Engineer: The target is an archaeal DUF1858 domain-containing protein: MSISRKSILGEIINTNPEVVPLLAQAGLHCIGCHVSAYESLEDGCKSHGLSEKEINDLVDRANQVIDKYDNLEKISFTKKAIVELNERMKKSKTPFVRIVAKFGGEFDFEVAKEINVGEIEVKREISVLMEPRVERILRGVEIDYDKKLKDFSAKRVKTKKETKNKNKKVNAKVNKKLNKKN

The starting design is a 65-residue minibinder: MEFIFKGKEFLLEKEEPNTEYKNIDEYAVSNEKGKLVMYIEYPKGGSFDEVIKMAKYLLEKYFNF

Co-folded model of the target and the binder:
């Protein structure tokens, strides 16, 4: 999806939280204090002294980030993470887990009996509850579990293209050896 | 690049460039346990110092620091 200069800042932030750093870098401190949630992007930019070119450049960069996130794979879980979450749900006799934010920007999982208003269910062998904006910012992320640390972790998963390129490099190295024999 | 915010240590790393999105760089912020905290999509050409300031702003405003 794309935004324009006429797009409403509050709607952008709710739908595409991934662009918040771009807005903040442009001077639009959109979180709470300095920009009305009902203000258009262009009006916010003009009030901070951005030129027409700077506004258009911001929109273009924002749309590039939105496109990037649209093309990221949805959140995924390793087998270790699924096993651990299943054990927690089985022990608590609940059908869901929920992603929760913790102090310091960490996240964790809580077992849950019900879906809260505004949550979506993301099914990955298990049912994971989250707000739509959380699903958006966690695009391309793989959740793992470290049994030794008894803790979850996350990292950006390389795309199918990136993973394929890594495997091609390995296979190309092997094929080079075989071709040399010829 | 390491940085301190409100007594906690974080690491800022620039991710591998994505040639499909030429005007954007991506950075990963992780905590001292090595856990991912967030990604930052930032205009290309930003210094680590600028992005550290952005990371601190986001930590305070979005993560209830």

Where does it sit?

Analyst: It spans the target's helical surface around Pro21 and Arg61 to Asn71, the strands and loop from Ala101 to Phe107, and the strand from Asp151 to Arg156. All structures and binding outcomes here are computational estimates, and none has been measured. Each design is compared with the parent, the best design so far.

Engineer: What happens with p.Tyr39Glu in the binder's fourth strand and p.Phe65Tyr at its C-terminus?

Analyst: Predicted binding is much weaker. In the parent, Tyr39 lies against target Arg156 and hydrogen-bonds to its backbone, while Phe65 rests on target Gly104. The variant cannot be placed reliably, and neither mutation can be singled out.

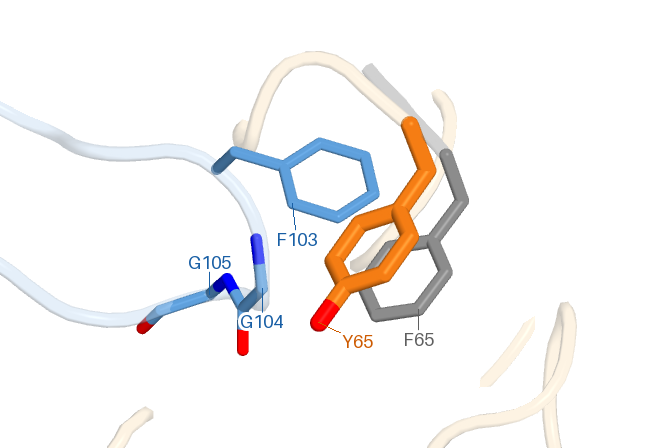
The p.Phe65Tyr site near target Phe103, Gly104 and Gly105, with the old side chain gray, the new one orange and target residues blue. Here and below, any dashes link polar atoms that lie close in one sampled model; the text counts only contacts that most of the models share.

Engineer: And p.Glu41Phe, also in the fourth strand?

Analyst: That is a large predicted loss. Glu41 forms a salt bridge with target Lys68 and a hydrogen bond with Tyr69. Phenylalanine touches both, plus Leu72 and Arg156, but can make neither bond. The binder shifts and its Glu26 also loses Lys68, suggesting that a bulky ring disrupts this polar cluster.

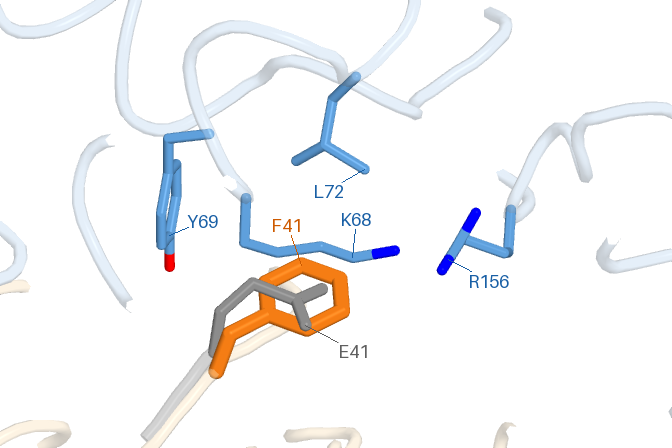
The p.Glu41Phe site near target Lys68, Tyr69, Leu72 and Arg156, with the old binder laid onto the new pose.

Engineer: What about p.Met54Arg in the binder's helix?

Analyst: It scores far below the parent. Met54 nestles against target Pro21, Ala24 and Gln25. Arginine's position is uncertain, but a charge probably suits this largely nonpolar patch poorly.

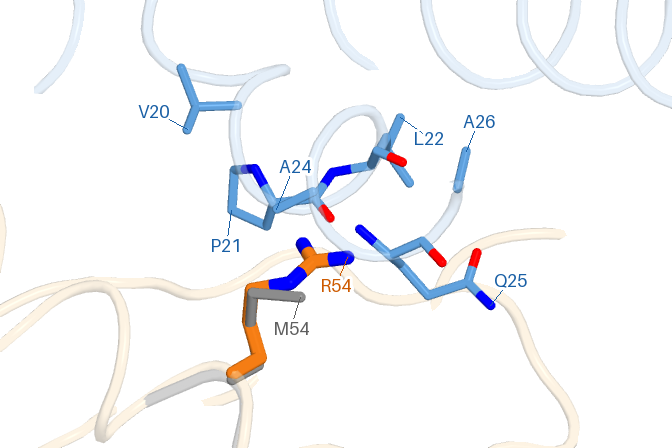
The p.Met54Arg site near target Pro21, Ala24 and Gln25, with the variant laid onto the parent's pose.

Engineer: How does p.Glu26Arg, in the third strand, fare?

Analyst: It is predicted to destabilize the complex greatly. Glu26 forms salt bridges with target Lys68 and Arg156. No dependable pose emerges, but arginine would remove that pairing and bring a positive charge toward a positive patch.

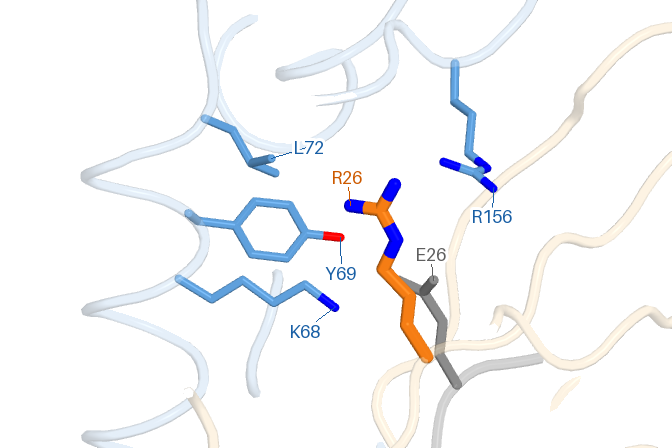
The p.Glu26Arg site near target Lys68, Tyr69 and Arg156.

Engineer: Suppose we combine p.Lys22Pro in a loop with p.Tyr62Phe in the helix?

Analyst: Predicted binding is stronger, and this becomes the parent. Lys22 only grazes target Gln64, and proline makes no lasting contact. Tyr62 touches target Val20 and Ile31, while phenylalanine keeps only Val20. These contacts don't explain the gain. Proline may stiffen the loop, or dropping the hydroxyl may suit nonpolar neighbors, but their contributions cannot be separated.

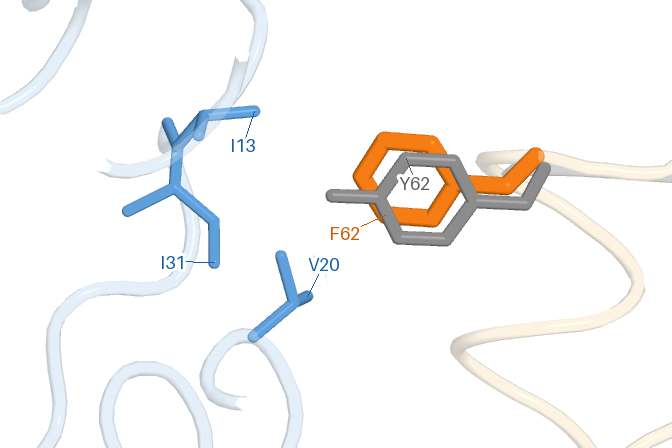
The p.Tyr62Phe site near target Ile13, Val20 and Ile31.

Engineer: What about p.Glu41Asp with p.Tyr57Ile, in the helix?

Analyst: The pair makes a much poorer predicted binder. Asp41 keeps the bonds to target Lys68 and Tyr69. Tyr57 touches target Ala24 and His29 and hydrogen-bonds to the His29 backbone, whereas isoleucine touches Ile31 instead. Binder Met54 also loses target Gln25. This points toward position 57, though that mutation is not isolated.

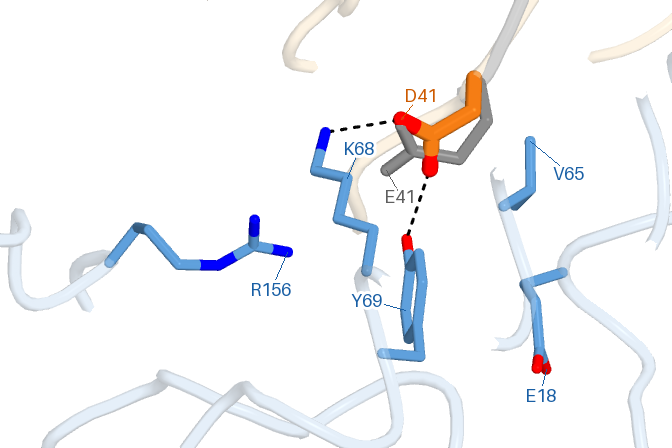
The p.Glu41Asp site near target Val65, Lys68, Tyr69 and Arg156.

Engineer: And p.Leu36Asn, in the loop before the fourth strand?

Analyst: It scores below the parent. Leu36 sits against target Ala154, while asparagine only brushes Ala154 and Lys155. A polar amide probably cannot replace leucine's hydrophobic contact with the alanine.

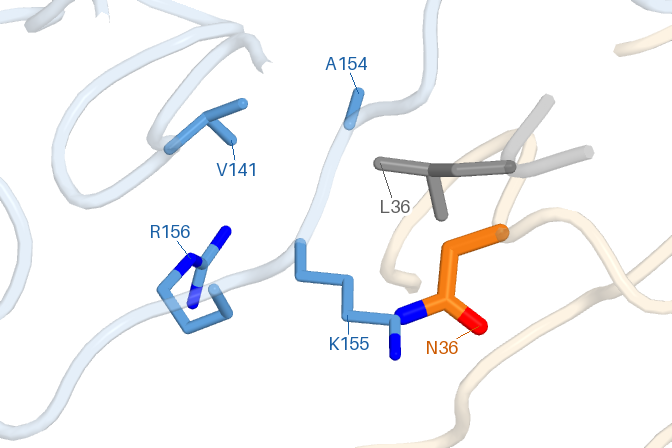
The p.Leu36Asn site near target Ala154 and Lys155.

Engineer: What if the loop mutation p.Glu20Lys accompanies p.Glu41Asp?

Analyst: Predicted binding is about the same, so the parent stays. Glu20 has no stable contact, while lysine forms a salt bridge with target Asp67. Asp41 holds target Val65 and Lys68 but loses Tyr69. The effects may cancel, or both may be small. Aspartate is tolerable here, which adds suspicion to isoleucine 57 in the earlier pair.

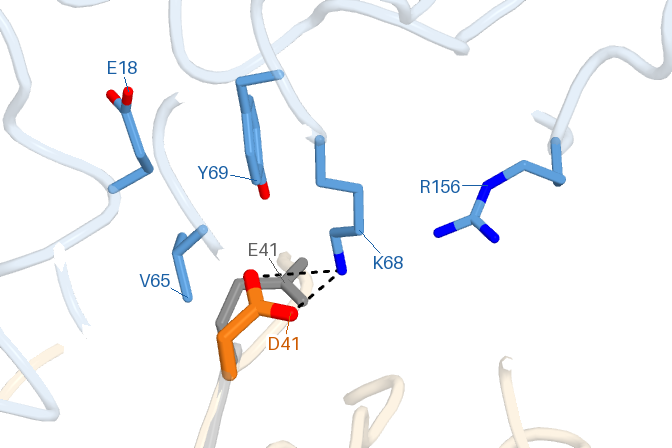
The p.Glu41Asp site near target Val65, Lys68 and Tyr69.

Engineer: How does p.Leu36Lys compare?

Analyst: It is a predicted loss. Lysine hardly reaches target Ala154, and a new salt bridge from binder Lys33 to target Asp151 does not make up the difference. Like asparagine, it gives up leucine's snug contact, so a hydrophobic side chain seems preferred.

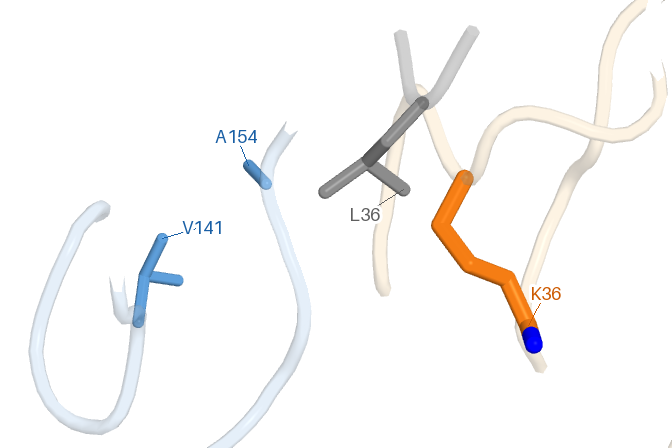
The p.Leu36Lys site near target Val141 and Ala154.

Engineer: What do the adjacent loop mutations p.Glu20Phe and p.Tyr21Phe do?

Analyst: Predicted binding becomes far weaker. Glu20 has no regular partner, but Tyr21 lies along target Gln64, Asp67 and Lys68 and hydrogen-bonds to Asp67 and Asn71. Losing its hydroxyl is a plausible cause, although the variant's placement is unreliable and the ring at position 20 could also contribute.

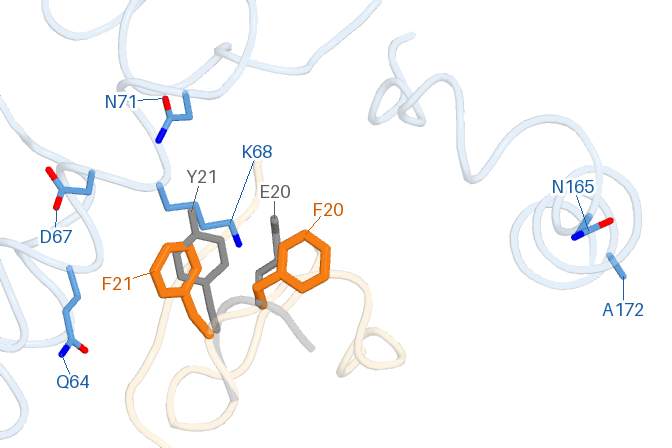
The p.Glu20Phe and p.Tyr21Phe sites near target Gln64, Asp67, Lys68 and Asn71.

Engineer: And p.Lys35Gln, in the loop beside Leu36?

Analyst: It scores level with the parent and is not kept. Lys35 forms salt bridges with target Glu106 and Asp151, while glutamine hydrogen-bonds to the backbone of target Phe152. Binder Lys33 picks up Asp151, which may compensate for the missing charge.

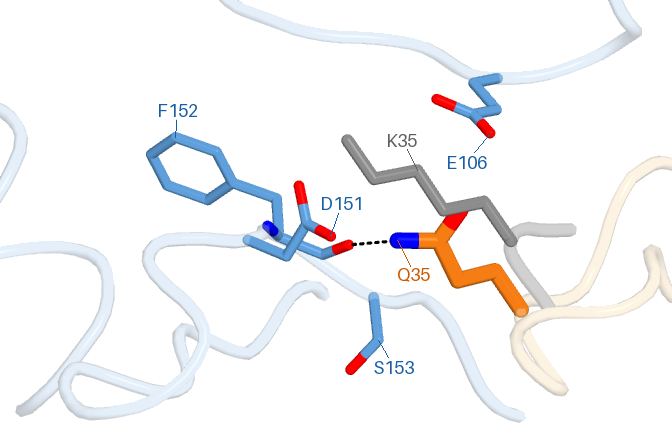
The p.Lys35Gln site near target Glu106, Asp151 and Phe152.

Engineer: What about p.Asn23Leu, in the loop before the third strand?

Analyst: It is a better predicted binder and becomes the parent. Asn23 only skims target Arg61 and Gln64. Leucine settles against Asp60, Arg61 and Gln64, and its backbone hydrogen-bonds to Gln64. Those target residues are polar, but their side chains have carbon stems that leucine probably covers well.

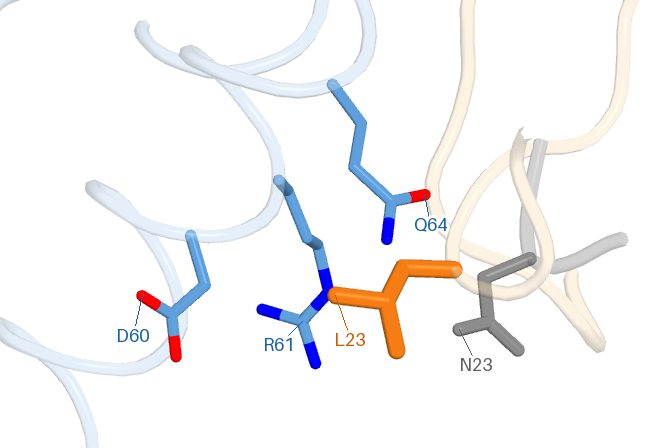
The p.Asn23Leu site near target Asp60, Arg61 and Gln64.

Engineer: How about p.Lys8Arg in the second strand, together with p.Glu41Asn?

Analyst: There is no clear predicted change, and neither is kept. Arg8 touches target Phe103 and Gly104, as lysine does. Asn41 replaces the salt bridge to target Lys68 with a hydrogen bond and keeps the bond to Tyr69. At least in this pairing, position 41 seems to need polar bonding more than a negative charge.

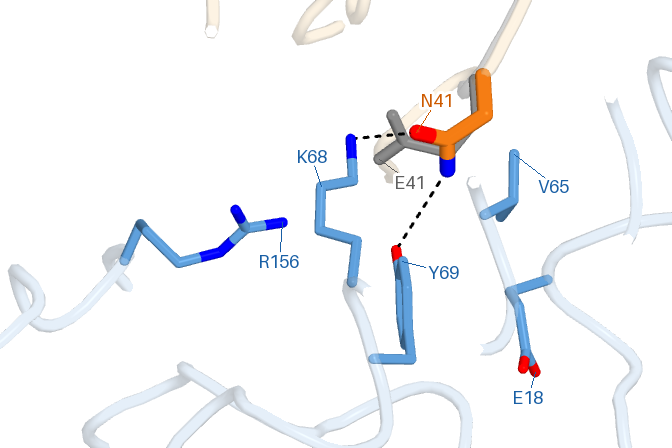
The p.Glu41Asn site near target Val65, Lys68 and Tyr69.

Engineer: And p.Val37Ala, in the fourth strand?

Analyst: Predicted binding is essentially unchanged, so valine stays. Both residues touch target Gly105, and nearby contacts rearrange. Valine's extra methyl groups apparently add little.

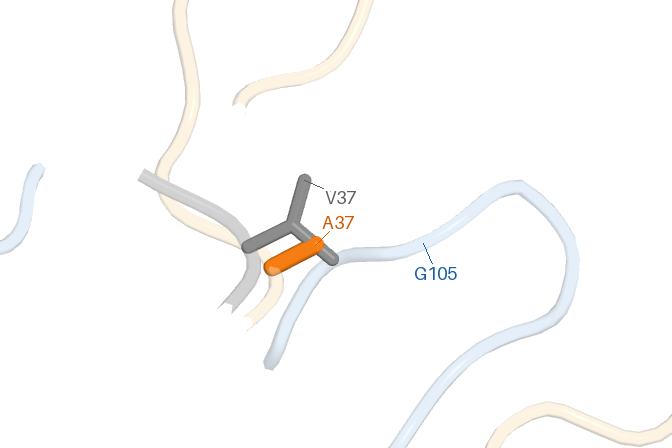
The p.Val37Ala site near target Gly105.

Engineer: What does p.Glu26Tyr do?

Analyst: It brings a large predicted loss, with no trustworthy pose. Tyrosine cannot reproduce glutamate's salt bridges to target Lys68 and Arg156. Since a neutral residue and a positive one both fare badly, losing the acid is the simplest explanation, though both are also bulkier.

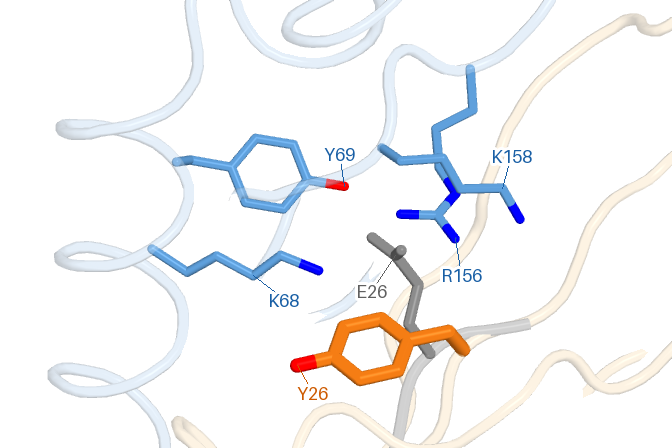
The p.Glu26Tyr site near target Lys68, Tyr69 and Arg156.

Engineer: And p.Phe65Met?

Analyst: It scores about even with the parent, which stays. Methionine covers target Phe103 and Gly104 just as phenylalanine does, so this contact does not appear to require an aromatic ring.

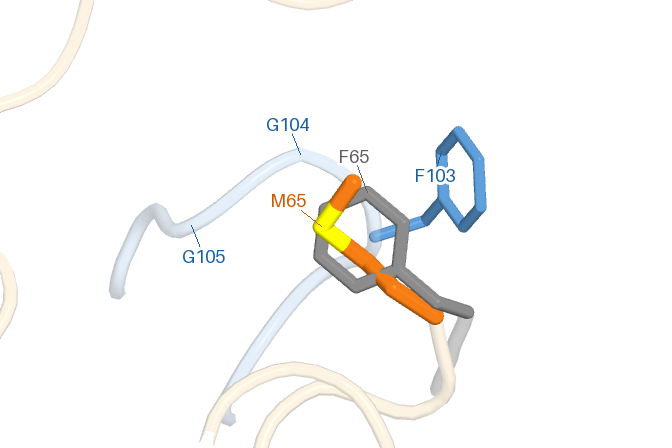
The p.Phe65Met site near target Phe103, Gly104 and Gly105.

Engineer: What about p.Leu23Phe with p.Phe63Glu, in the C-terminal tail?

Analyst: Together they are predicted to destabilize the complex substantially. Phe23 still touches target Gln64 but loses Asp60, Arg61 and the backbone hydrogen bond. Phe63 lies against target Ala101, Gly105 and Phe107, whereas glutamate touches only Phe103. Binder Phe62 and Phe65 lose contacts too. A poorly fitting ring, a charge on a nonpolar surface, or both could be responsible.

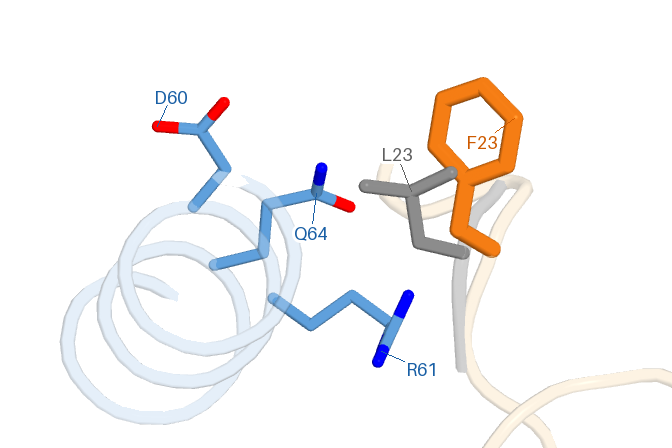
The p.Leu23Phe site near target Asp60, Arg61 and Gln64.

Engineer: Which design is best overall?

Analyst: The one carrying p.Lys22Pro, p.Asn23Leu and p.Tyr62Phe. Its predicted binding is much stronger than the starting design's, and its interface is modelled with confidence.

Its sequence is: MEFIFKGKEFLLEKEEPNTEYPLIDEYAVSNEKGKLVMYIEYPKGGSFDEVIKMAKYLLEKFFNF

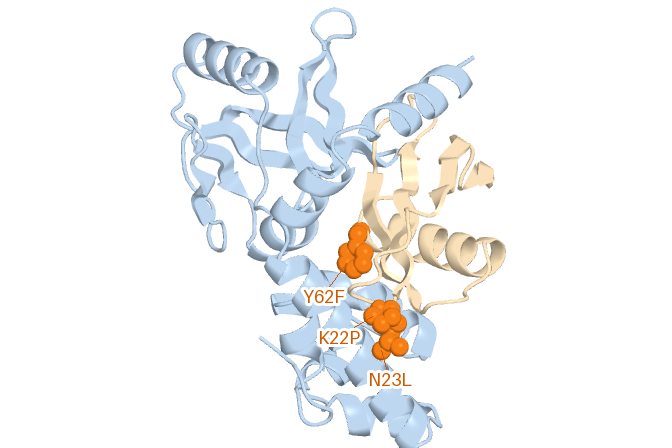
The whole final complex, with the target pale blue, the binder pale orange and side chains that differ from the start as orange spheres.

Engineer: So what does this target want from a binder?

Analyst: The predictions favor an acid at binder position 26, facing target Lys68 and Arg156, and a modestly sized hydrogen-bonding residue at 41, beside target Lys68 and Tyr69. They also favor nonpolar side chains: Leu23 against the target's Arg61 and Gln64, Leu36 against its Ala154, and Met54 against its Pro21 and Ala24.

Evidence from paired mutations is less certain, but supports Pro22 with Phe62, and keeping the binder's Tyr21, Tyr39, Tyr57 and Phe63. The tyrosines combine ring contacts with hydrogen bonds, while Phe63 covers a nonpolar surface. Binder positions 35, 37 and 65 allow some variation.

The predictions argue against bulky replacements at 26 or 41, polar residues at 36 and a positive charge at 54.